Student: How does a nanobody grip a site that mixes greasy side chains, charged groups and an exposed strand of backbone?

Tutor: It has to cover the nonpolar surface while giving the polar groups partners. Here the site belongs to a DUF3263 domain-containing protein from Mycobacteriaceae. All the complexes are computer models, so both structures and binding outcomes are predicted rather than measured.

Student: The target sequence is: MLLQERETTMHLDWYDRGILTFVLGCATGAEPSNDASLAQFGITTPRVMRRFDAVLDAVRSHQFPLDDADLTLVHQAVDYRDHMPRTG

The starting nanobody, numbered sequentially rather than by an antibody scheme, is: QVKLQQSGGGLVQPGGSLRLSCAASESVISTSTVGWYRQAPGNQRELVATILSYGIKLYADSVKGRFTISRDNAKNTVYLQMNNLEPGDTAVYYCNLKRPRSDGTIDSYWGQGTQVTVSS

Here is the predicted structure of the unmutated complex.
């Protein structure tokens, strides 16, 4: 098999795009409430935040060529995570 | 090493559906990146869908909304559900499993390929 892979722009699944946009919709330095997370995704906020982190880590480690919209979203999500206060 | 056995291809009319399967010989699906690639005659092979170790899924623009990748860890199998098939989806489909090793290299394994033909 002679393999020369075509570089294809990829899209995140709608669920994971939804996770990113939902978290980014919160006020600066805040996480979604459990009630909001349950209403939107049927899971608790800690699970939403774990998925958020996993999406960002996976995209960075695999370096998929994302379309411009998803790339912008990921950049915003990374910035949000990097400036998230943990403890006072 | 890891062997990947594919099944589920065939001939289908436009608008039809097929489900491809890729069964691994070892319990590695949950810790690996698995992708479905396709190659039509005269074209380069292209990635159409991938599922990462945490279940994160990505799709090529050409199949977005029509194809769904999934896995069943208990059966060591990854699936590609292909809906609303078009003649442009005609290709040999290959599953690929990428397994990171402790020394930092990545092992890559390919299934044998399965023909999907969409013909009016």
């Amino acid at each position: 098999m002679l393999l020369q892979e075509r570089e294809t722009t990829m899209h995140l699944d709608w669920y994971d795009r939804g996770i990113l946009t939902f978290v980014l919709g919160c006020a600066t330095g805040a996480e979604p409430s459990n009630d909001a997370s349950l209403a939107q995704f049927g899971i608790t906020t800690p699970r939403v935040m774990r998925r958020f982190d996993a999406v960002l880590d996976a995209v960075r480690s695999h370096q998929f060529p994302l379309d411009d919209a998803d790339l912008t979203l990921v950049h915003q999500a990374v910035d949000y995570r990097d400036h998230m206060p943990r403890t006072g | 090493q890891v062997k990947l056995q594919q099944s589920g291809g065939g001939l289908v009319q436009p608008g039809g559906s097929l489900r491809l399967s890729c069964a691994a010989s070892e319990s590695v699906i949950s810790t690996s990146t698995v992708g479905w690639y396709r190659q039509a005659p005269g074209n380069q092979r292209e990635l159409v869908a991938t599922i990462l170790s945490y279940g994160i899924k990505l799709y090529a623009d050409s199949v977005k909304g029509r194809f769904t990748i999934s896995r069943d860890n208990a059966k060591n199998t990854v699936y590609l559900q292909m809906n609303n098939l078009e003649p442009g989806d005609t290709a040999v489909y290959y599953c690929n499993l990428k397994r990171p090793r402790s020394d930092g290299t990545i092992d890559s394994y390919w299934g044998q390929g399965t023909q999907v033909t969409v013909s009016s």

In the first round, p.Leu52Met changes a CDR2 leucine that rests against the target's His62 and Phe64. Does it weaken binding?

Tutor: Yes, predicted binding is weaker, and no reliable pose emerges. Methionine is also nonpolar, but its flexible chain may fit less snugly than branched leucine.

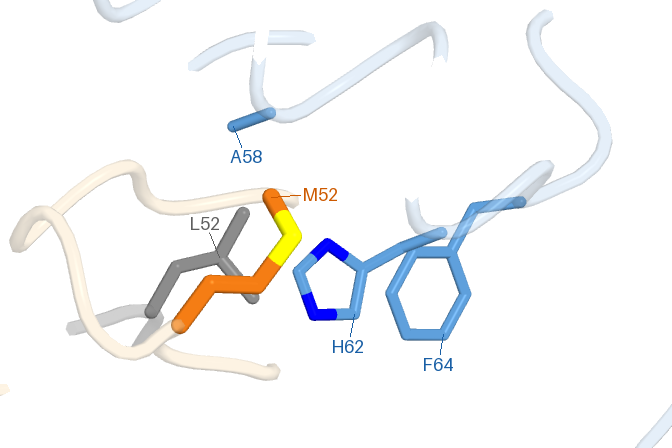
The p.Leu52Met site beside target Ala58, His62 and Phe64, with the old side chain gray, the new one orange and target residues blue. Each close-up shows one of several predicted models, with close polar atoms joined by dashes; the discussion ignores those that don't recur across predictions.

Student: Does p.Leu52Trp with p.Ile56Leu improve binding, or is it a liability? Ile56, also in CDR2, lies against the target's helical Ala54 and Val55.

Tutor: It's a large predicted liability, with no dependable pose. Tryptophan may be too bulky, or leucine the wrong shape for the helix; the pair doesn't separate them.

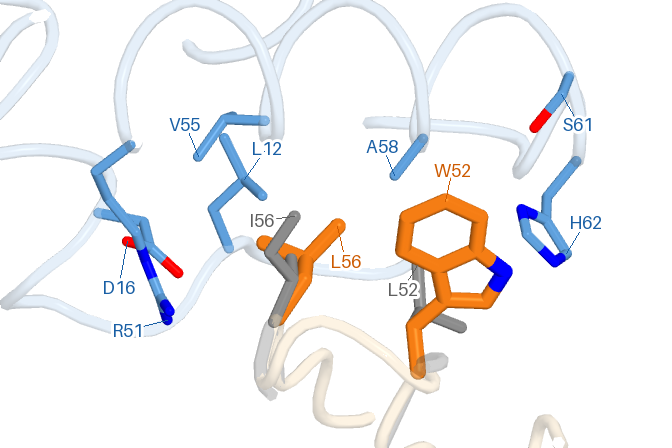
The p.Leu52Trp and p.Ile56Leu variant laid onto the earlier pose, near target Arg51, Val55, Ala58 and His62.

Student: Lys57 in CDR2 makes a backbone-to-backbone hydrogen bond with target Asp13. Would p.Lys57Tyr beat the running best?

Tutor: Probably not; it's predicted to fall far short, and its placement is uncertain. Tyrosine could make that bond too, so I suspect the side chain: lysine's positive charge may suit the acidic aspartate.

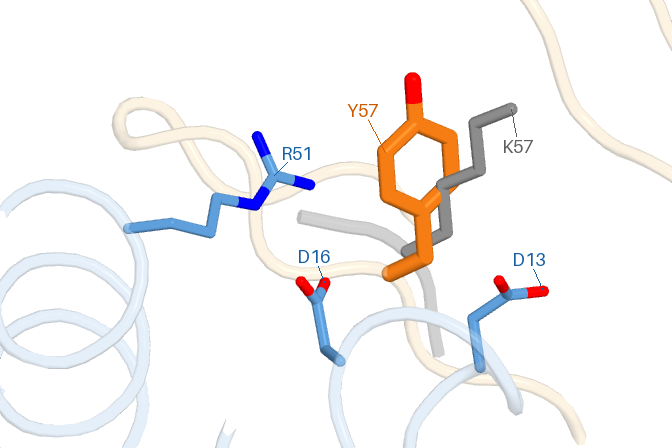
The p.Lys57Tyr variant laid onto the earlier pose, near target Asp13, Asp16 and Arg51.

Student: The backbone of Gly55 in CDR2 hydrogen-bonds to target Arg51. Is the effect of p.Gly55Ser positive, negative or null?

Tutor: Positive in the predictions, so Ser55 joins the running best. The same bond remains. A small side chain may steady the loop, since glycine leaves a backbone unusually free.

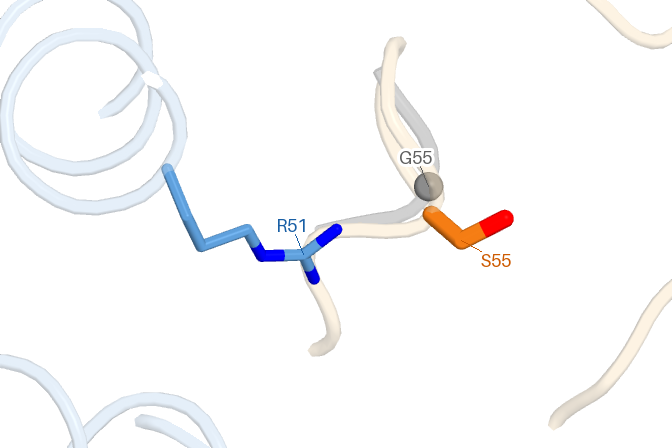
The p.Gly55Ser site beside target Arg51.

Student: Leu52 now touches target Ala58 as well as His62 and Phe64. Could you say whether p.Leu52Phe is favourable?

Tutor: No, it's predicted to be unfavourable. Phenylalanine touches the same residues, and binder Asp61 reaches target Thr9, but binder Glu46 loses target Arg6 and binder Leu58 loses target His11. The larger ring may nudge the whole nanobody aside.

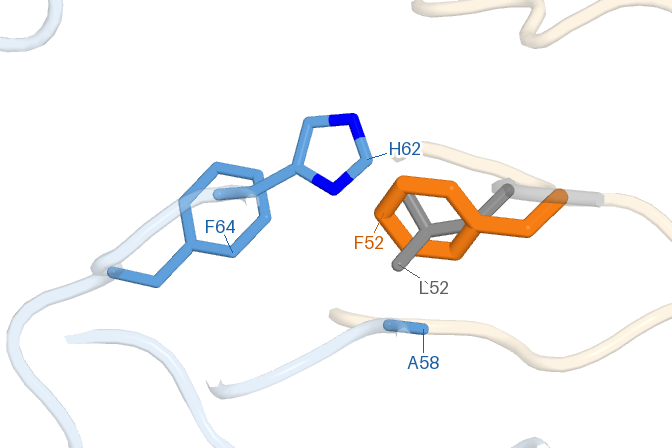
The p.Leu52Phe site among target Ala58, His62 and Phe64.

Student: Lys98 in CDR3 has no lasting contact with the target. Does p.Lys98Leu make a better binder?

Tutor: No, a worse one in the models. Leucine finds no steady partner either. Binder Ile56 gains target Ala58 while binder Glu46 loses target Arg6, but these contacts don't clearly explain the decline.

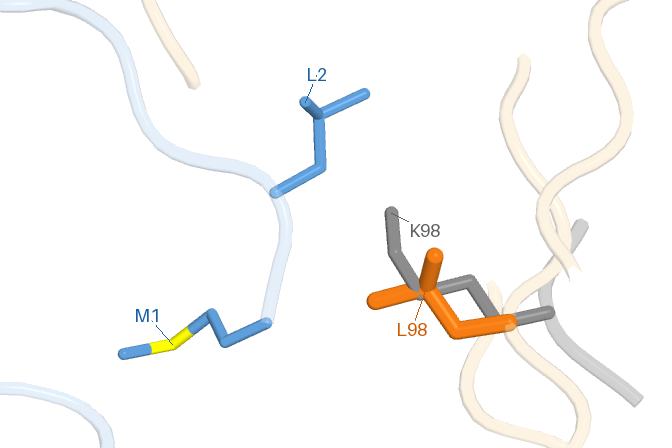
The p.Lys98Leu site with target Met1 and Leu2.

Student: Next comes p.Ile56Leu with p.Tyr59His. Ile56 sits on target Ala54 and Val55, while Tyr59 in CDR2 pairs its backbone with target His11 and leans on His11 and Asp13. Is binding weaker?

Tutor: Yes, much weaker by prediction, with no trustworthy pose. Histidine may cover less surface than tyrosine. Leu56 has now appeared in both poorly ranked pairs, which is suspicious, though it never appears alone.

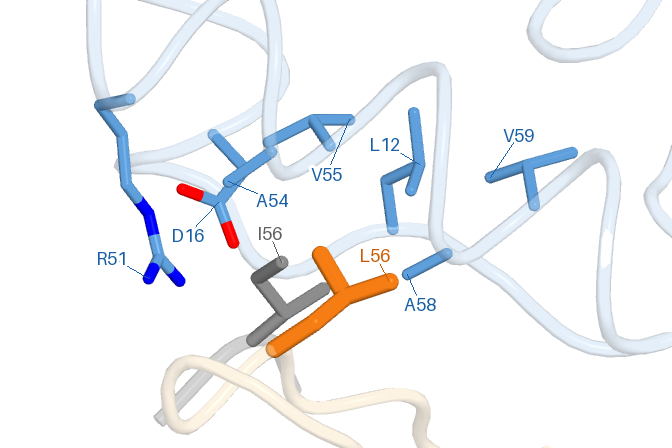
The p.Ile56Leu site near target Leu12, Ala54, Val55 and Ala58.

Student: Ser55 holds target Arg51 through its backbone. Is p.Ser55Lys an improvement or a liability?

Tutor: A severe predicted liability, leaving the pose unresolved. Lysine brings both length and positive charge next to an arginine, and either could be costly.

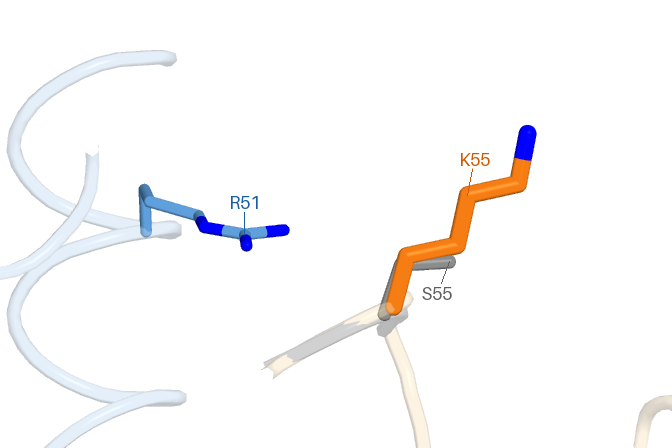
The p.Ser55Lys site beside target Arg51.

Student: Would uncharged p.Ser55Gln, at that same Arg51 contact, beat the running best?

Tutor: Probably not; the models put it far behind, again without a convincing pose. Charge alone therefore can't explain both results. The position probably has little room for a long side chain.

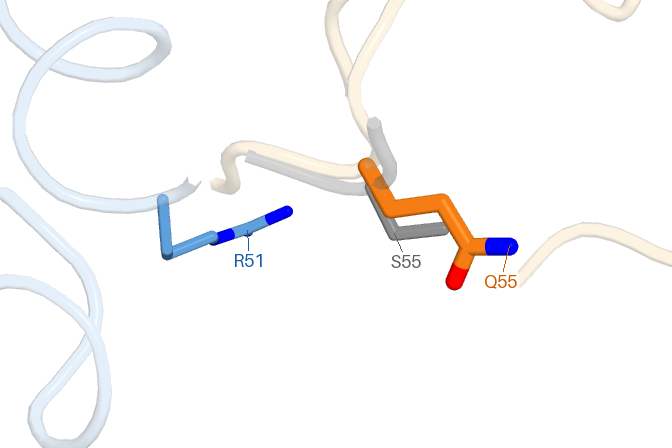
The p.Ser55Gln site beside target Arg51.

Student: Thr33 in CDR1 hydrogen-bonds to target His62. What is the effect of p.Thr33Ile on affinity?

Tutor: Negative, as computed, and the pose becomes uncertain. Isoleucine keeps threonine's branching but lacks its hydroxyl, probably depriving the histidine of a polar partner.

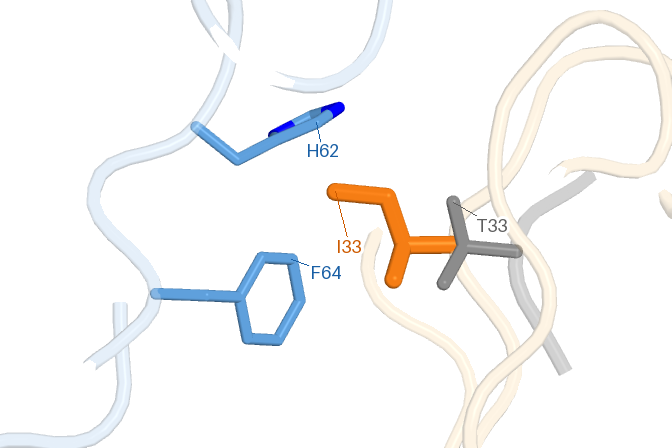
The p.Thr33Ile site near target His62 and Phe64.

Student: Lys57 and Tyr59 pair with the target backbone at Asp13 and His11, and also press against those residues. Is p.Lys57Ile with p.Tyr59Phe favourable?

Tutor: No, it's predicted to be strongly unfavourable, and no pose is credible. Removing a charge and a hydroxyl may leave this polar stretch poorly matched, though neither substitution can be blamed individually.

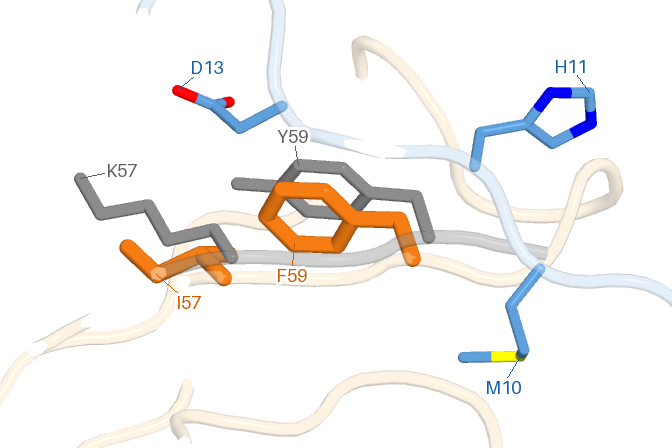
The p.Lys57Ile and p.Tyr59Phe sites along target Met10, His11 and Asp13.

Student: Between them, Leu58 touches target Met10, His11, Leu12 and Phe64. Does p.Leu58Ile make a better binder?

Tutor: Yes, a far better one in the predictions, and Ile58 enters the running best. It keeps Met10, Leu12 and Phe64 but gives up His11, while the binder's framework Asp61 gains target Thr9, Met10 and Asp67. Isoleucine branches close to the backbone and favours extended strands, so it may seat this segment better along the target's strand.

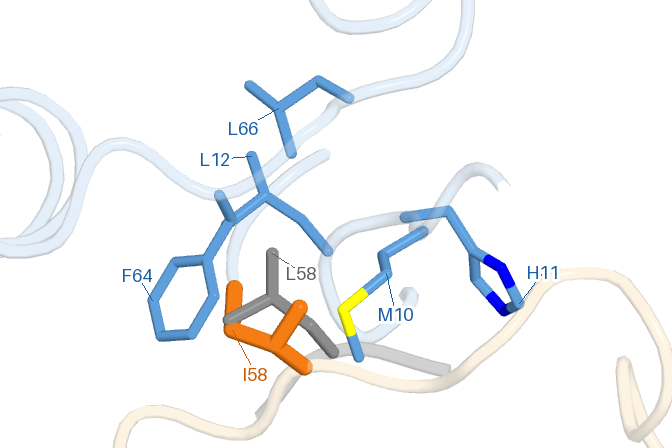
The p.Leu58Ile site among target Met10, His11, Leu12 and Phe64.

Student: Tyr54 in CDR2 bonds to target Arg51 through its backbone and touches target Ala54. Does p.Tyr54Thr weaken binding?

Tutor: No, predicted binding is stronger, and Thr54 is carried forward. The Arg51 bond stays and the alanine contact goes. The ring seems dispensable, though the contacts don't show why threonine does better.

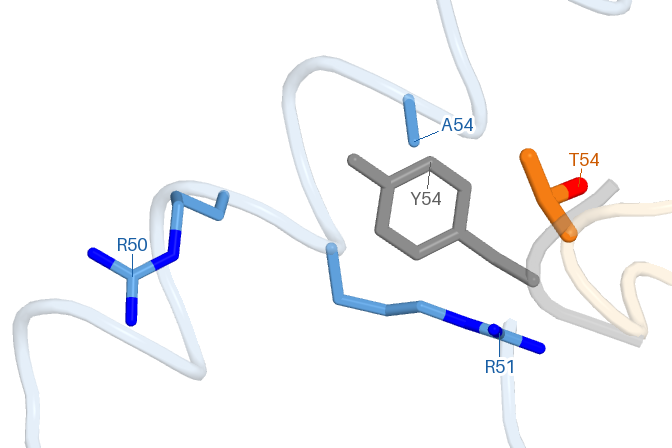
The p.Tyr54Thr site near target Arg50, Arg51 and Ala54.

Student: Does p.Ser55Ala, at the neighbouring backbone bond to target Arg51, help or hurt?

Tutor: Neither; it's about neutral in the models, so serine stays. Alanine keeps the bond, suggesting that a small side chain matters more than the hydroxyl.

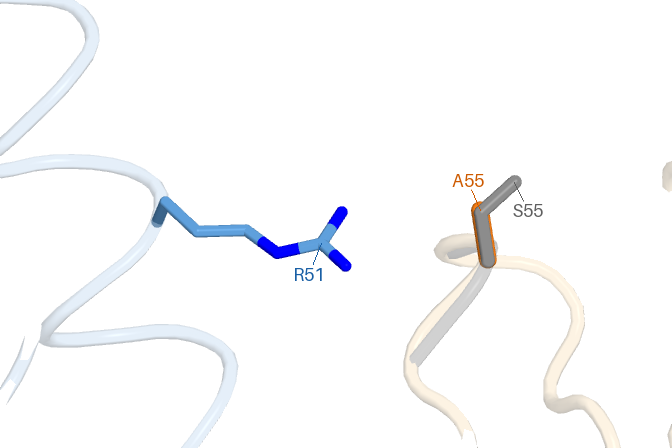
The p.Ser55Ala site beside target Arg51.

Student: In the running best, Leu52 rests on target His62. Would p.Leu52Asn beat it?

Tutor: Probably not; it's expected to fall far short, with no settled pose. Asparagine is close to leucine in size but polar. Taken with methionine and phenylalanine, this suggests the spot needs both leucine's shape and its greasiness.

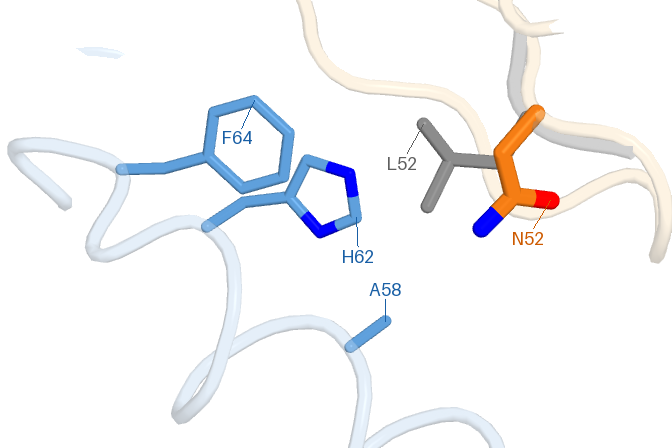
The p.Leu52Asn variant laid onto the earlier pose, near target Ala58, His62 and Phe64.

Student: Thr33 now only grazes target His62, and Ile106 in CDR3 has no regular target contact. Is the effect of p.Thr33Glu with p.Ile106Thr positive, negative or null?

Tutor: Positive by prediction, and both are kept. Glu33 hydrogen-bonds to His62, plausibly because its longer side chain reaches the ring, while Thr106 still has no steady partner. The bond is an appealing explanation, but neither substitution is tested alone.

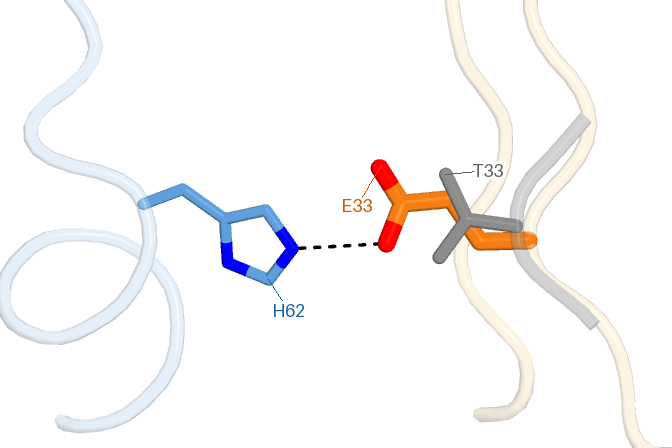
The p.Thr33Glu site beside target His62.

Student: Which design is best overall?

Tutor: That one, carrying p.Thr33Glu, p.Tyr54Thr, p.Gly55Ser, p.Leu58Ile and p.Ile106Thr. It's predicted to bind far better than the start, with a confidently modelled interface. Its sequence is: QVKLQQSGGGLVQPGGSLRLSCAASESVISTSEVGWYRQAPGNQRELVATILSTSIKIYADSVKGRFTISRDNAKNTVYLQMNNLEPGDTAVYYCNLKRPRSDGTTDSYWGQGTQVTVSS

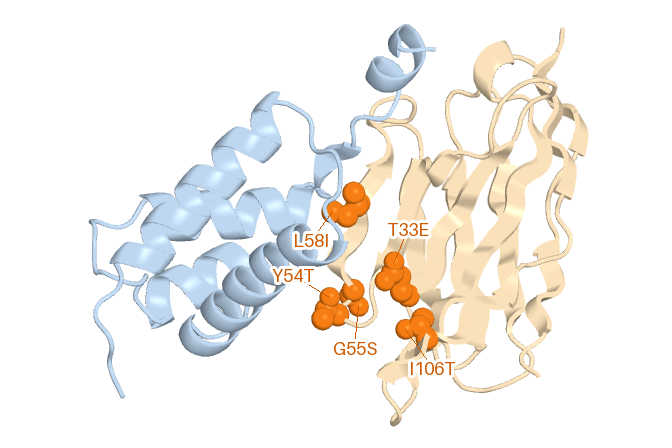
The final complex, with the target pale blue, the binder pale orange and side chains that differ from the start as orange spheres.

Student: So what does this target want from a binder?

Tutor: The predictions favour an interface carried mainly by CDR2. Binder Lys57 and Tyr59 pair backbones with target Asp13 and His11, and framework Asp61 extends the pairing to target Thr9. Between them, Ile58 covers target Met10, Leu12 and Phe64, helped by binder Leu47 and Thr50.

Along the target's helical face, they favour threonine at binder position 54 and serine or alanine at 55, both offering backbone to Arg51, with Ile56 kept against Ala54 and Val55. Target His62 appears to suit leucine at binder position 52 and a hydrogen-bonding side chain at 33.

They disfavour long side chains at 55, larger, floppier or polar replacements at 52, tyrosine at 57, isoleucine at 33 and leucine at 98. Other changes at 56, 57 and 59 fare badly too, though that evidence comes only from paired substitutions.